The target was a DUF1292 domain-containing protein from Clostridium.

Target sequence: MNHSEFITVYNDAGKKVELELIDVVKLGSDEYVIAGPKDSNEAYAYKAVKRSASEVEYMSIGAGAEFNRVLEKFNSQDH

Starting nanobody, numbered sequentially along the chain: QVQLQESGGGLVQPGGSLRLSCAASGTIFALNNMGWYRQAPGKERELVASILSNGLTVYAESVEGRFTISRDNVKNTLYLQMNSLKPEDTAMYYCRDLTRGSWGQGTQVTVSS

Co-folded model of the target and the binder:
């Protein structure tokens, strides 16, 4: 993974947005990404959703327990 | 032992603003990742924003563009600026030291419709 990589995500309104990839978070068999706008200190979390053998989409996970788990894991990776 | 004390909650109309503060002691605040959580009645506590010691901020999408987390490492204080408040933002808001796992006592935010 390189620090300049950009990904397309689907936000909570279902719109495609291009964001800079910051980090990857794995929770069991699920994979998430931390990504945000270029040149911004703001970021958000998205879930990798496998659509086919070769296609992965990055989807909003909203707020709640799943988001909490992702962010708490992300914090532990910064130790 | 880490001690966290929130303040700044209150009653506000939809569309209003509030600024929450969290005073931290008993820790090296500048080294810690910090976060704001909220809990509405009958719901699980949920993270709304976090800020790493290096300044990276991560937000729940439900508060995107409306809430801003920040920190003052000189005053050992964490902030949450809440704009464009909605009734669904009504909750008890908690400061958390994510590095140590410590929680504050909470401050109530009520947005009446």

Every structure and outcome described here was computed, and none was measured at the bench.

## Variant 1: G55S

The first swap gave G55, in the binder's CDR2, a small polar side chain. The starting nanobody could not be placed reliably on the target, so the glycine had no known partners. Serine was predicted to be harmless but offered no real gain. The placement stayed uncertain, and the starting design remained the parent, the design on which the next variant was built.

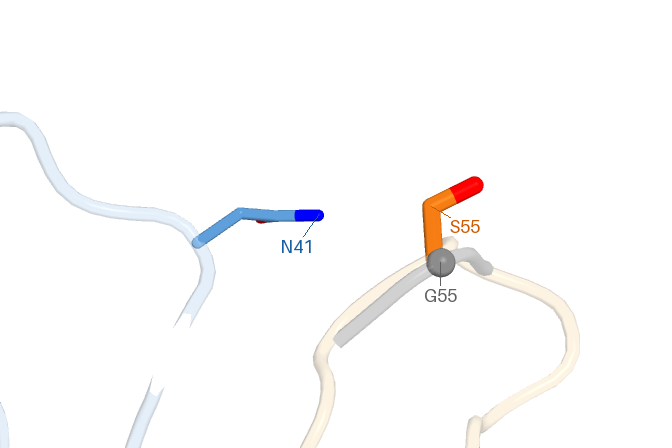
G55S near target N41, with the old residue in gray, the new one in orange and the target in blue. Only one of the repeated predictions is pictured each time, with dashes for its possible hydrogen bonds; the discussion ignores those that don't recur across predictions.

## Variant 2: L52Q, L56E, L98F

Three leucines with unknown contacts changed together: L52 and L56 in CDR2 became glutamine and glutamate, and L98 in CDR3 became phenylalanine. The modelled interaction got weaker. With no dependable structure, the effect of a more polar CDR2 could not be separated from that of the new ring, and all three swaps were dropped.

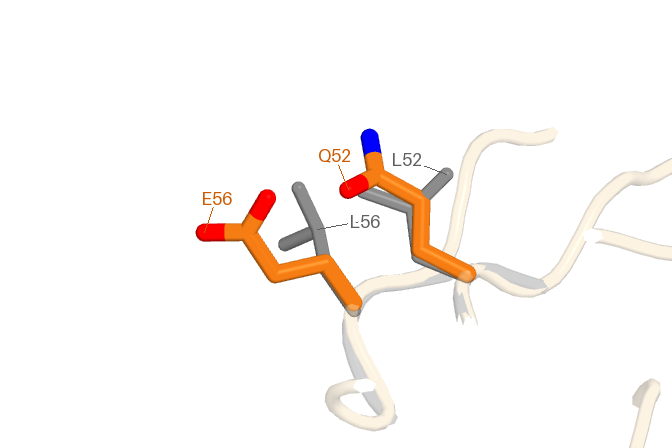
L56E and L52Q, with the parent overlaid on the variant's pose and no target residue near enough to draw.

## Variant 3: L56N

Here L56 alone became asparagine, which is similar in size but polar. This was expected to reduce affinity. No trustworthy contacts emerged, although the result hinted that something about leucine's hydrocarbon side chain was useful.

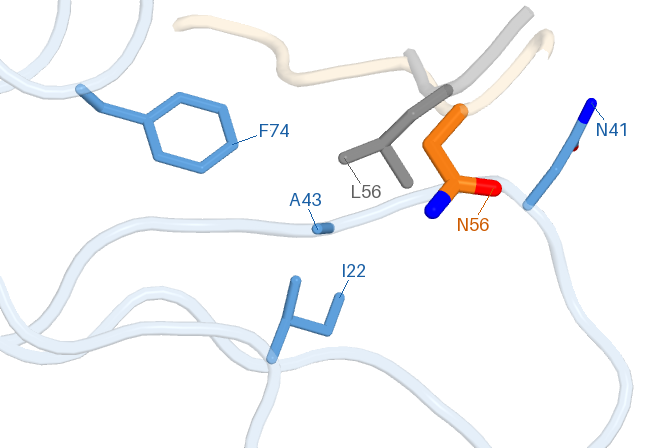
L56N beside target I22, N41, A43 and F74.

## Variant 4: N33L

In CDR1, N33, whose partners were also undefined, traded its amide for a leucine side chain. The swap was predicted to be harmful. Losing a hydrogen-bonding group may have mattered, but the complex was too uncertain to show it.

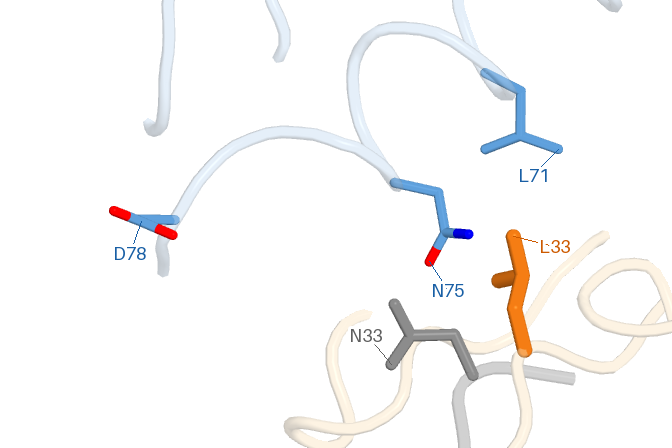
N33L with target L71, N75 and D78.

## Variant 5: G55R, L56I, Y59W

This variant put arginine at G55, isoleucine at L56 and tryptophan at Y59, all CDR2 positions without assigned contacts. Together they weakened the modelled interaction. The binding mode remained unresolved, leaving charge, branching and bulk all possible causes.

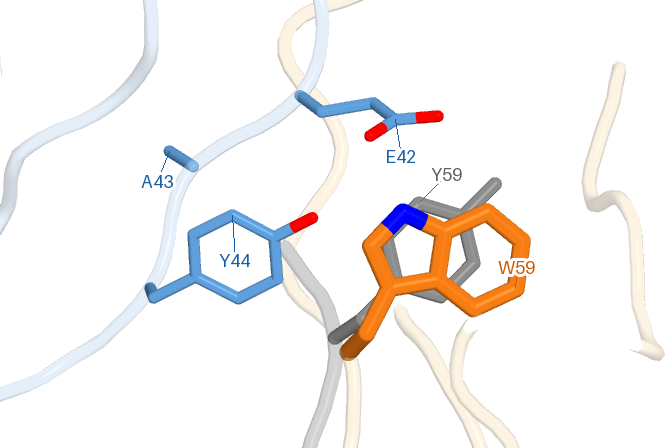
Y59W alongside target E42, A43 and Y44.

## Variant 6: L98G

Glycine replaced L98, removing the side chain at this CDR3 position. Affinity was expected to fall. There were no reliable contacts to explain why, though glycine both gives up packing surface and loosens a loop.

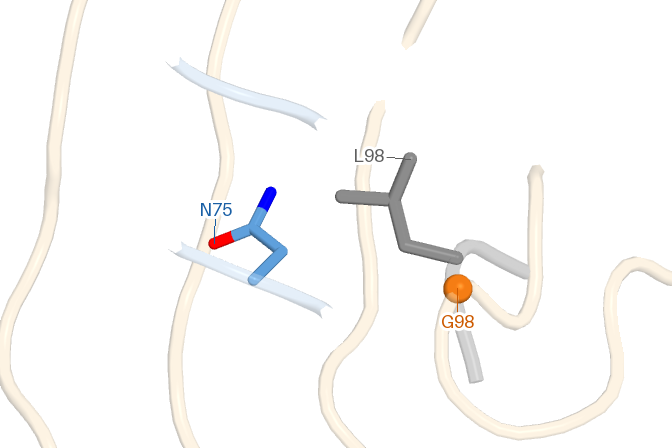
L98G near target N75.

## Variant 7: S50D

At the start of CDR2, S50, which had no established partner, became aspartate. The prediction was that this would be harmful. The variant had no settled position on the target, so a preference for a small, neutral side chain here was only a guess.

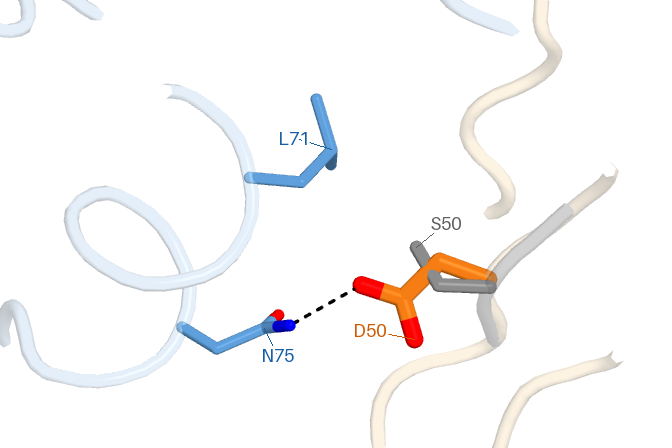
S50D with target L71 and N75.

## Variant 8: L56S, T57K, L98T

The binder's L56 and L98 took small hydroxyl-bearing side chains, while T57 in CDR2 became lysine. The modelled interaction was weaker than the parent's. The loss of two leucines was a plausible cause, but no credible complex formed and the lysine could not be ruled out.

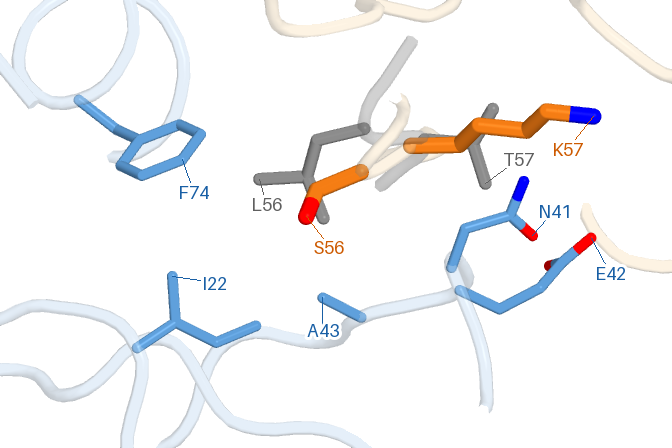
L56S and T57K among target I22, N41, E42, A43 and F74.

## Variant 9: S50R, G55D, L56F

Three CDR2 residues grew larger, with arginine at S50, aspartate at G55 and phenylalanine at L56. The combination was expected to reduce affinity. Its placement was doubtful, and no single swap could be blamed.

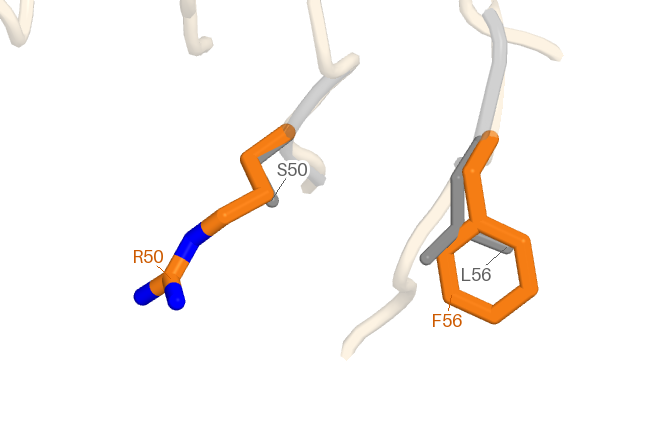
L56F and S50R, with the parent superposed on the variant's pose and no target residue within drawing range.

## Variant 10: L56G

The side chain of L56 was removed with no other change. This weakened the modelled interaction, again without interpretable contacts. Since asparagine had also fared poorly on its own, the likeliest reading was that the position benefited from leucine's hydrophobic bulk.

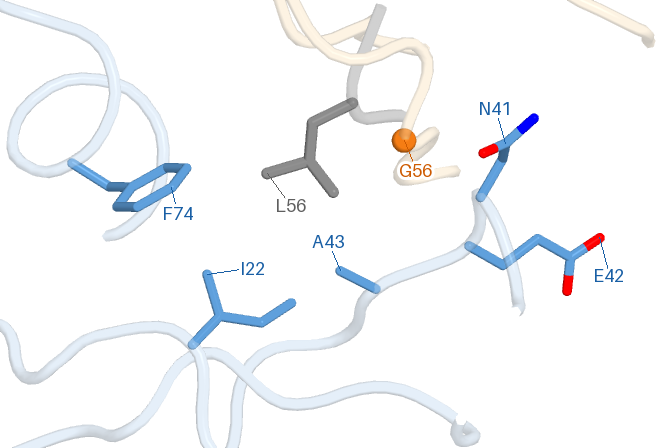
L56G with target I22, N41, E42, A43 and F74.

## Variant 11: L56F, V58L, L98N

In CDR2, L56 and V58 took larger hydrophobic side chains, while L98 in CDR3 became asparagine. The set was predicted to be harmful. The structure was too uncertain to say why, and the starting design was still the parent.

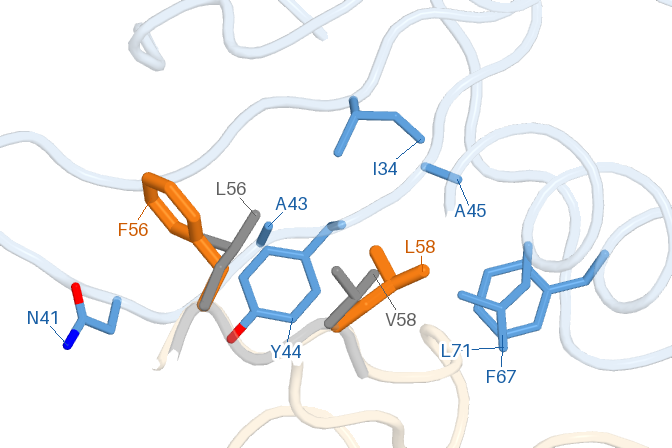
V58L and L56F amid target I34, N41, A43, Y44, A45, F67 and L71.

## Variant 12: T57Q

In CDR2, T57, which had no assigned contacts, became the longer, unbranched glutamine. The modelled interaction got much stronger, and the nanobody now took up a well-defined position. The backbone of Q57 hydrogen-bonded to the backbones of target N41 and A43, much as neighbouring strands pair in a sheet.

Those bonds did not involve the side chain, so glutamine's advantage was not directly explained. Removing threonine's branch next to the main chain may have helped this stretch settle against the target. T57Q was carried forward into the new parent.

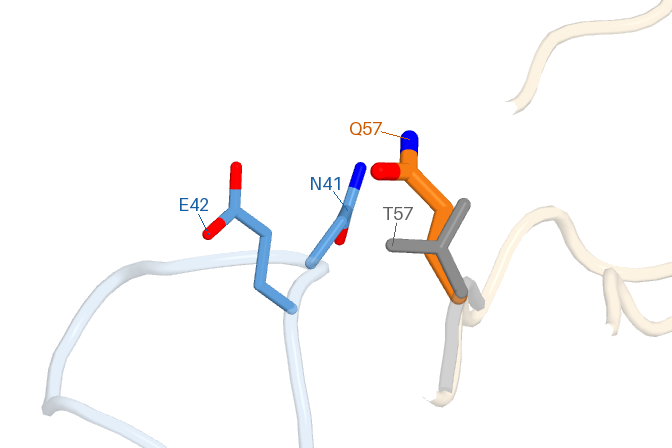
T57Q next to target N41 and E42.

## Variant 13: S50G, Y59L, L98I

Glycine replaced S50, leucine replaced Y59 and isoleucine replaced L98. In the parent, S50 hydrogen-bonded to target N75, and L98 rested against that same helical residue. Y59 lay against target E42 and Y44 and made a backbone hydrogen bond with target A43.

The swaps were expected to reduce affinity sharply. The defined binding mode disappeared, and the variant was discarded. Disturbing two contacts with target N75 at once could have been responsible, although this variant alone could not exclude the loss of the tyrosine ring.

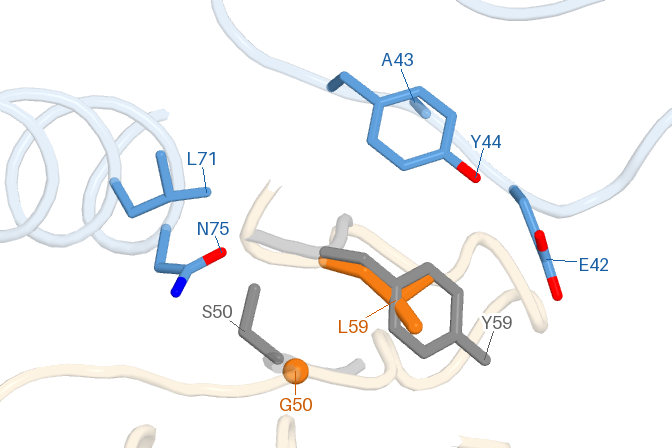
Y59L and S50G with target E42, A43, Y44, L71 and N75.

## Variant 14: V58L

The binder's V58 became leucine, one carbon larger. The valine had nestled between target A43 and Y44 on a strand and target L71 and F74 on a helix.

This was predicted to be very harmful. L58 still touched target A43, L71 and F74 but lost Y44, and the binder's N33, S50 and L98 all let go of target N75. New contacts from L56 to target A43 and from E61 to target Y46 did not compensate. Leucine probably fitted the space poorly and shifted the nanobody away from that part of the helix. Valine stayed.

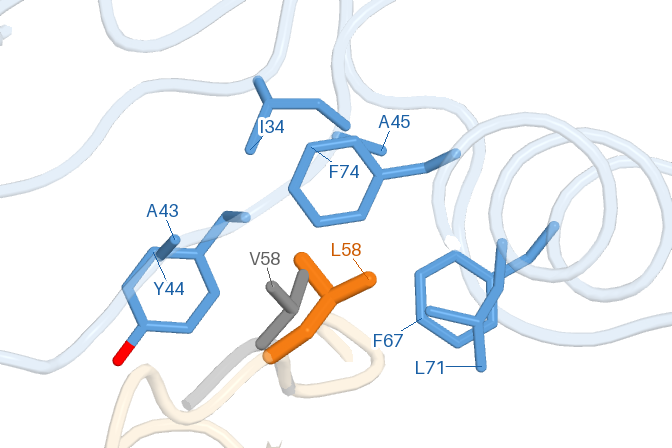
V58L surrounded by target I34, A43, Y44, A45, F67, L71 and F74.

## Variant 15: N32Q, L98F, R100T

N32 in CDR1 became glutamine, and in CDR3 L98 became phenylalanine and R100 became threonine. Of these, only L98 had touched the target consistently, at N75.

The combination was expected to enhance affinity greatly. F98 lay against both E72 and N75 of the target helix, and the binder's L52 gained contact with target N75. Neither Q32 nor T100 found a steady partner. Broader coverage of the helix by the aromatic ring was an attractive explanation, but the swap was never tested alone, and indirect effects of the other two remained possible. All three joined T57Q in the parent.

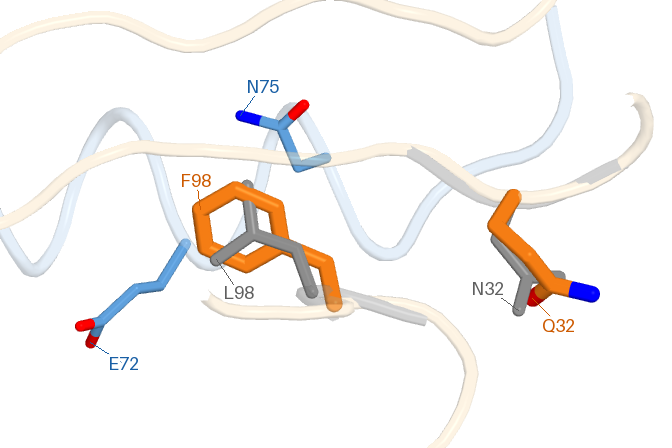
L98F and N32Q, shown with target E72 and N75.

## Variant 16: L56Q, Y59D, R96I

This variant placed glutamine at L56, aspartate at Y59 and isoleucine at R96. L56 had leaned on target I22, N41 and F74, while Y59 contacted target E42 and Y44 and paired with the backbone of A43. R96, in CDR3, had formed a salt bridge with target E72.

The modelled interaction became much weaker, and the nanobody could no longer be placed with confidence. Each swap had a plausible cost: glutamine made a hydrophobic contact polar, aspartate brought negative charge toward target E42, and isoleucine removed the salt bridge. Their shares could not be separated, and none was kept.

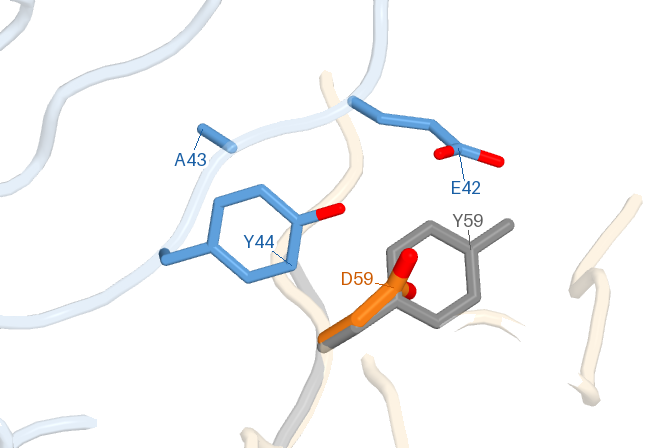
Y59D beside target E42, A43 and Y44.

## Variant 17: I51H, L52S, Y59L

Within CDR2, I51 became histidine, L52 serine and Y59 leucine. I51 had only grazed target N75, whereas L52 sat against target F74, N75 and H79. Y59 had its contacts with target E42, A43 and Y44.

The set was predicted to be harmless, with no clear benefit. H51 made no lasting contact, S52 hydrogen-bonded to target N75 and still touched H79, and L59 preserved both the packing partners and the backbone bond of the tyrosine. Elsewhere, the binder's N54 reached target H79, E61 stopped packing against target S60, and E64 no longer sat near the like-charged target D12.

Gains and losses may simply have balanced, and the parent was retained. The tolerance of leucine at 59 also suggested that S50G or L98I had caused the trouble in variant 13, though the surrounding sequence differed.

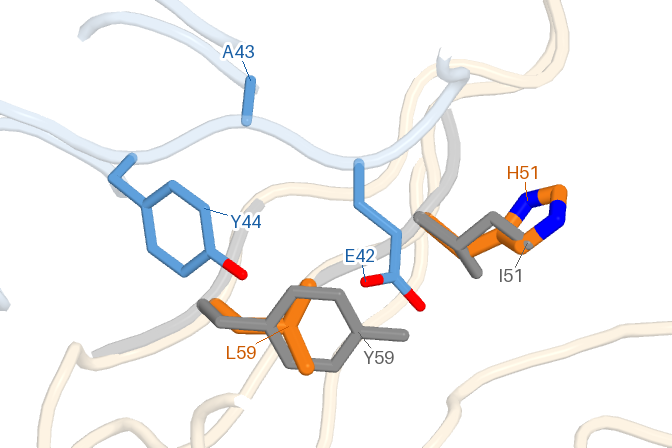
Y59L and I51H, shown with target E42, A43 and Y44.

## The best design and what the target favored

The best design was variant 15, carrying N32Q, T57Q, L98F and R100T. Its modelled interaction was far stronger than that of the starting nanobody, and its interface was predicted with confidence.

Final sequence: QVQLQESGGGLVQPGGSLRLSCAASGTIFALQNMGWYRQAPGKERELVASILSNGLQVYAESVEGRFTISRDNVKNTLYLQMNSLKPEDTAMYYCRDFTTGSWGQGTQVTVSS

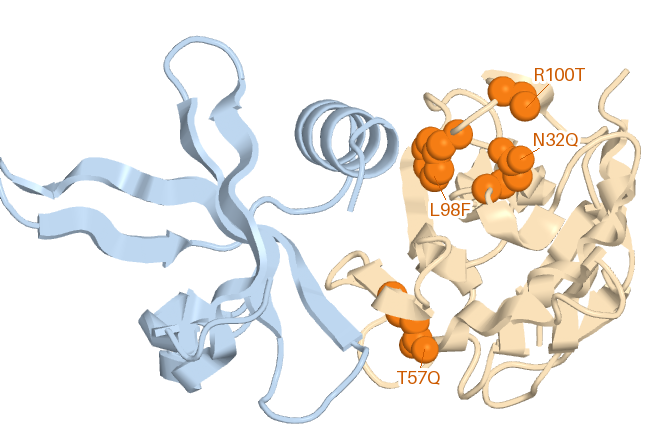
The final complex, with the target in pale blue, the binder in pale orange and the side chains that differ from the start as orange spheres.

The predictions favored a binder that paired its CDR2 backbone with target N41 and A43 while covering the neighbouring helix. Binder positions 57 and 59 supplied that pairing, and glutamine at 57 was the only swap to give a large predicted gain by itself. Position 58 was best served by a compact valine between strand and helix, and position 56 by leucine against target I22 and F74. Position 59 accepted tyrosine or, in one combination, leucine against target E42 and Y44.

On the helix, the favored design surrounded target N75 with hydrogen bonds from N33 and S50 and packing from L52 and F98, although serine appeared workable at 52. Target E72 received a salt bridge from R96, a hydrogen bond from framework Y37 and contact from the F98 ring. Framework L47 and A60 extended the interface over target F67.

The predictions argued against enlarging V58 to leucine, putting glycine or asparagine at 56, removing the side chain at 98, or replacing the polar partners of target N75 with leucine at 33 or aspartate at 50. An acidic residue at 59 and the loss of R96 also looked risky, though they were only tried together and alongside a third swap.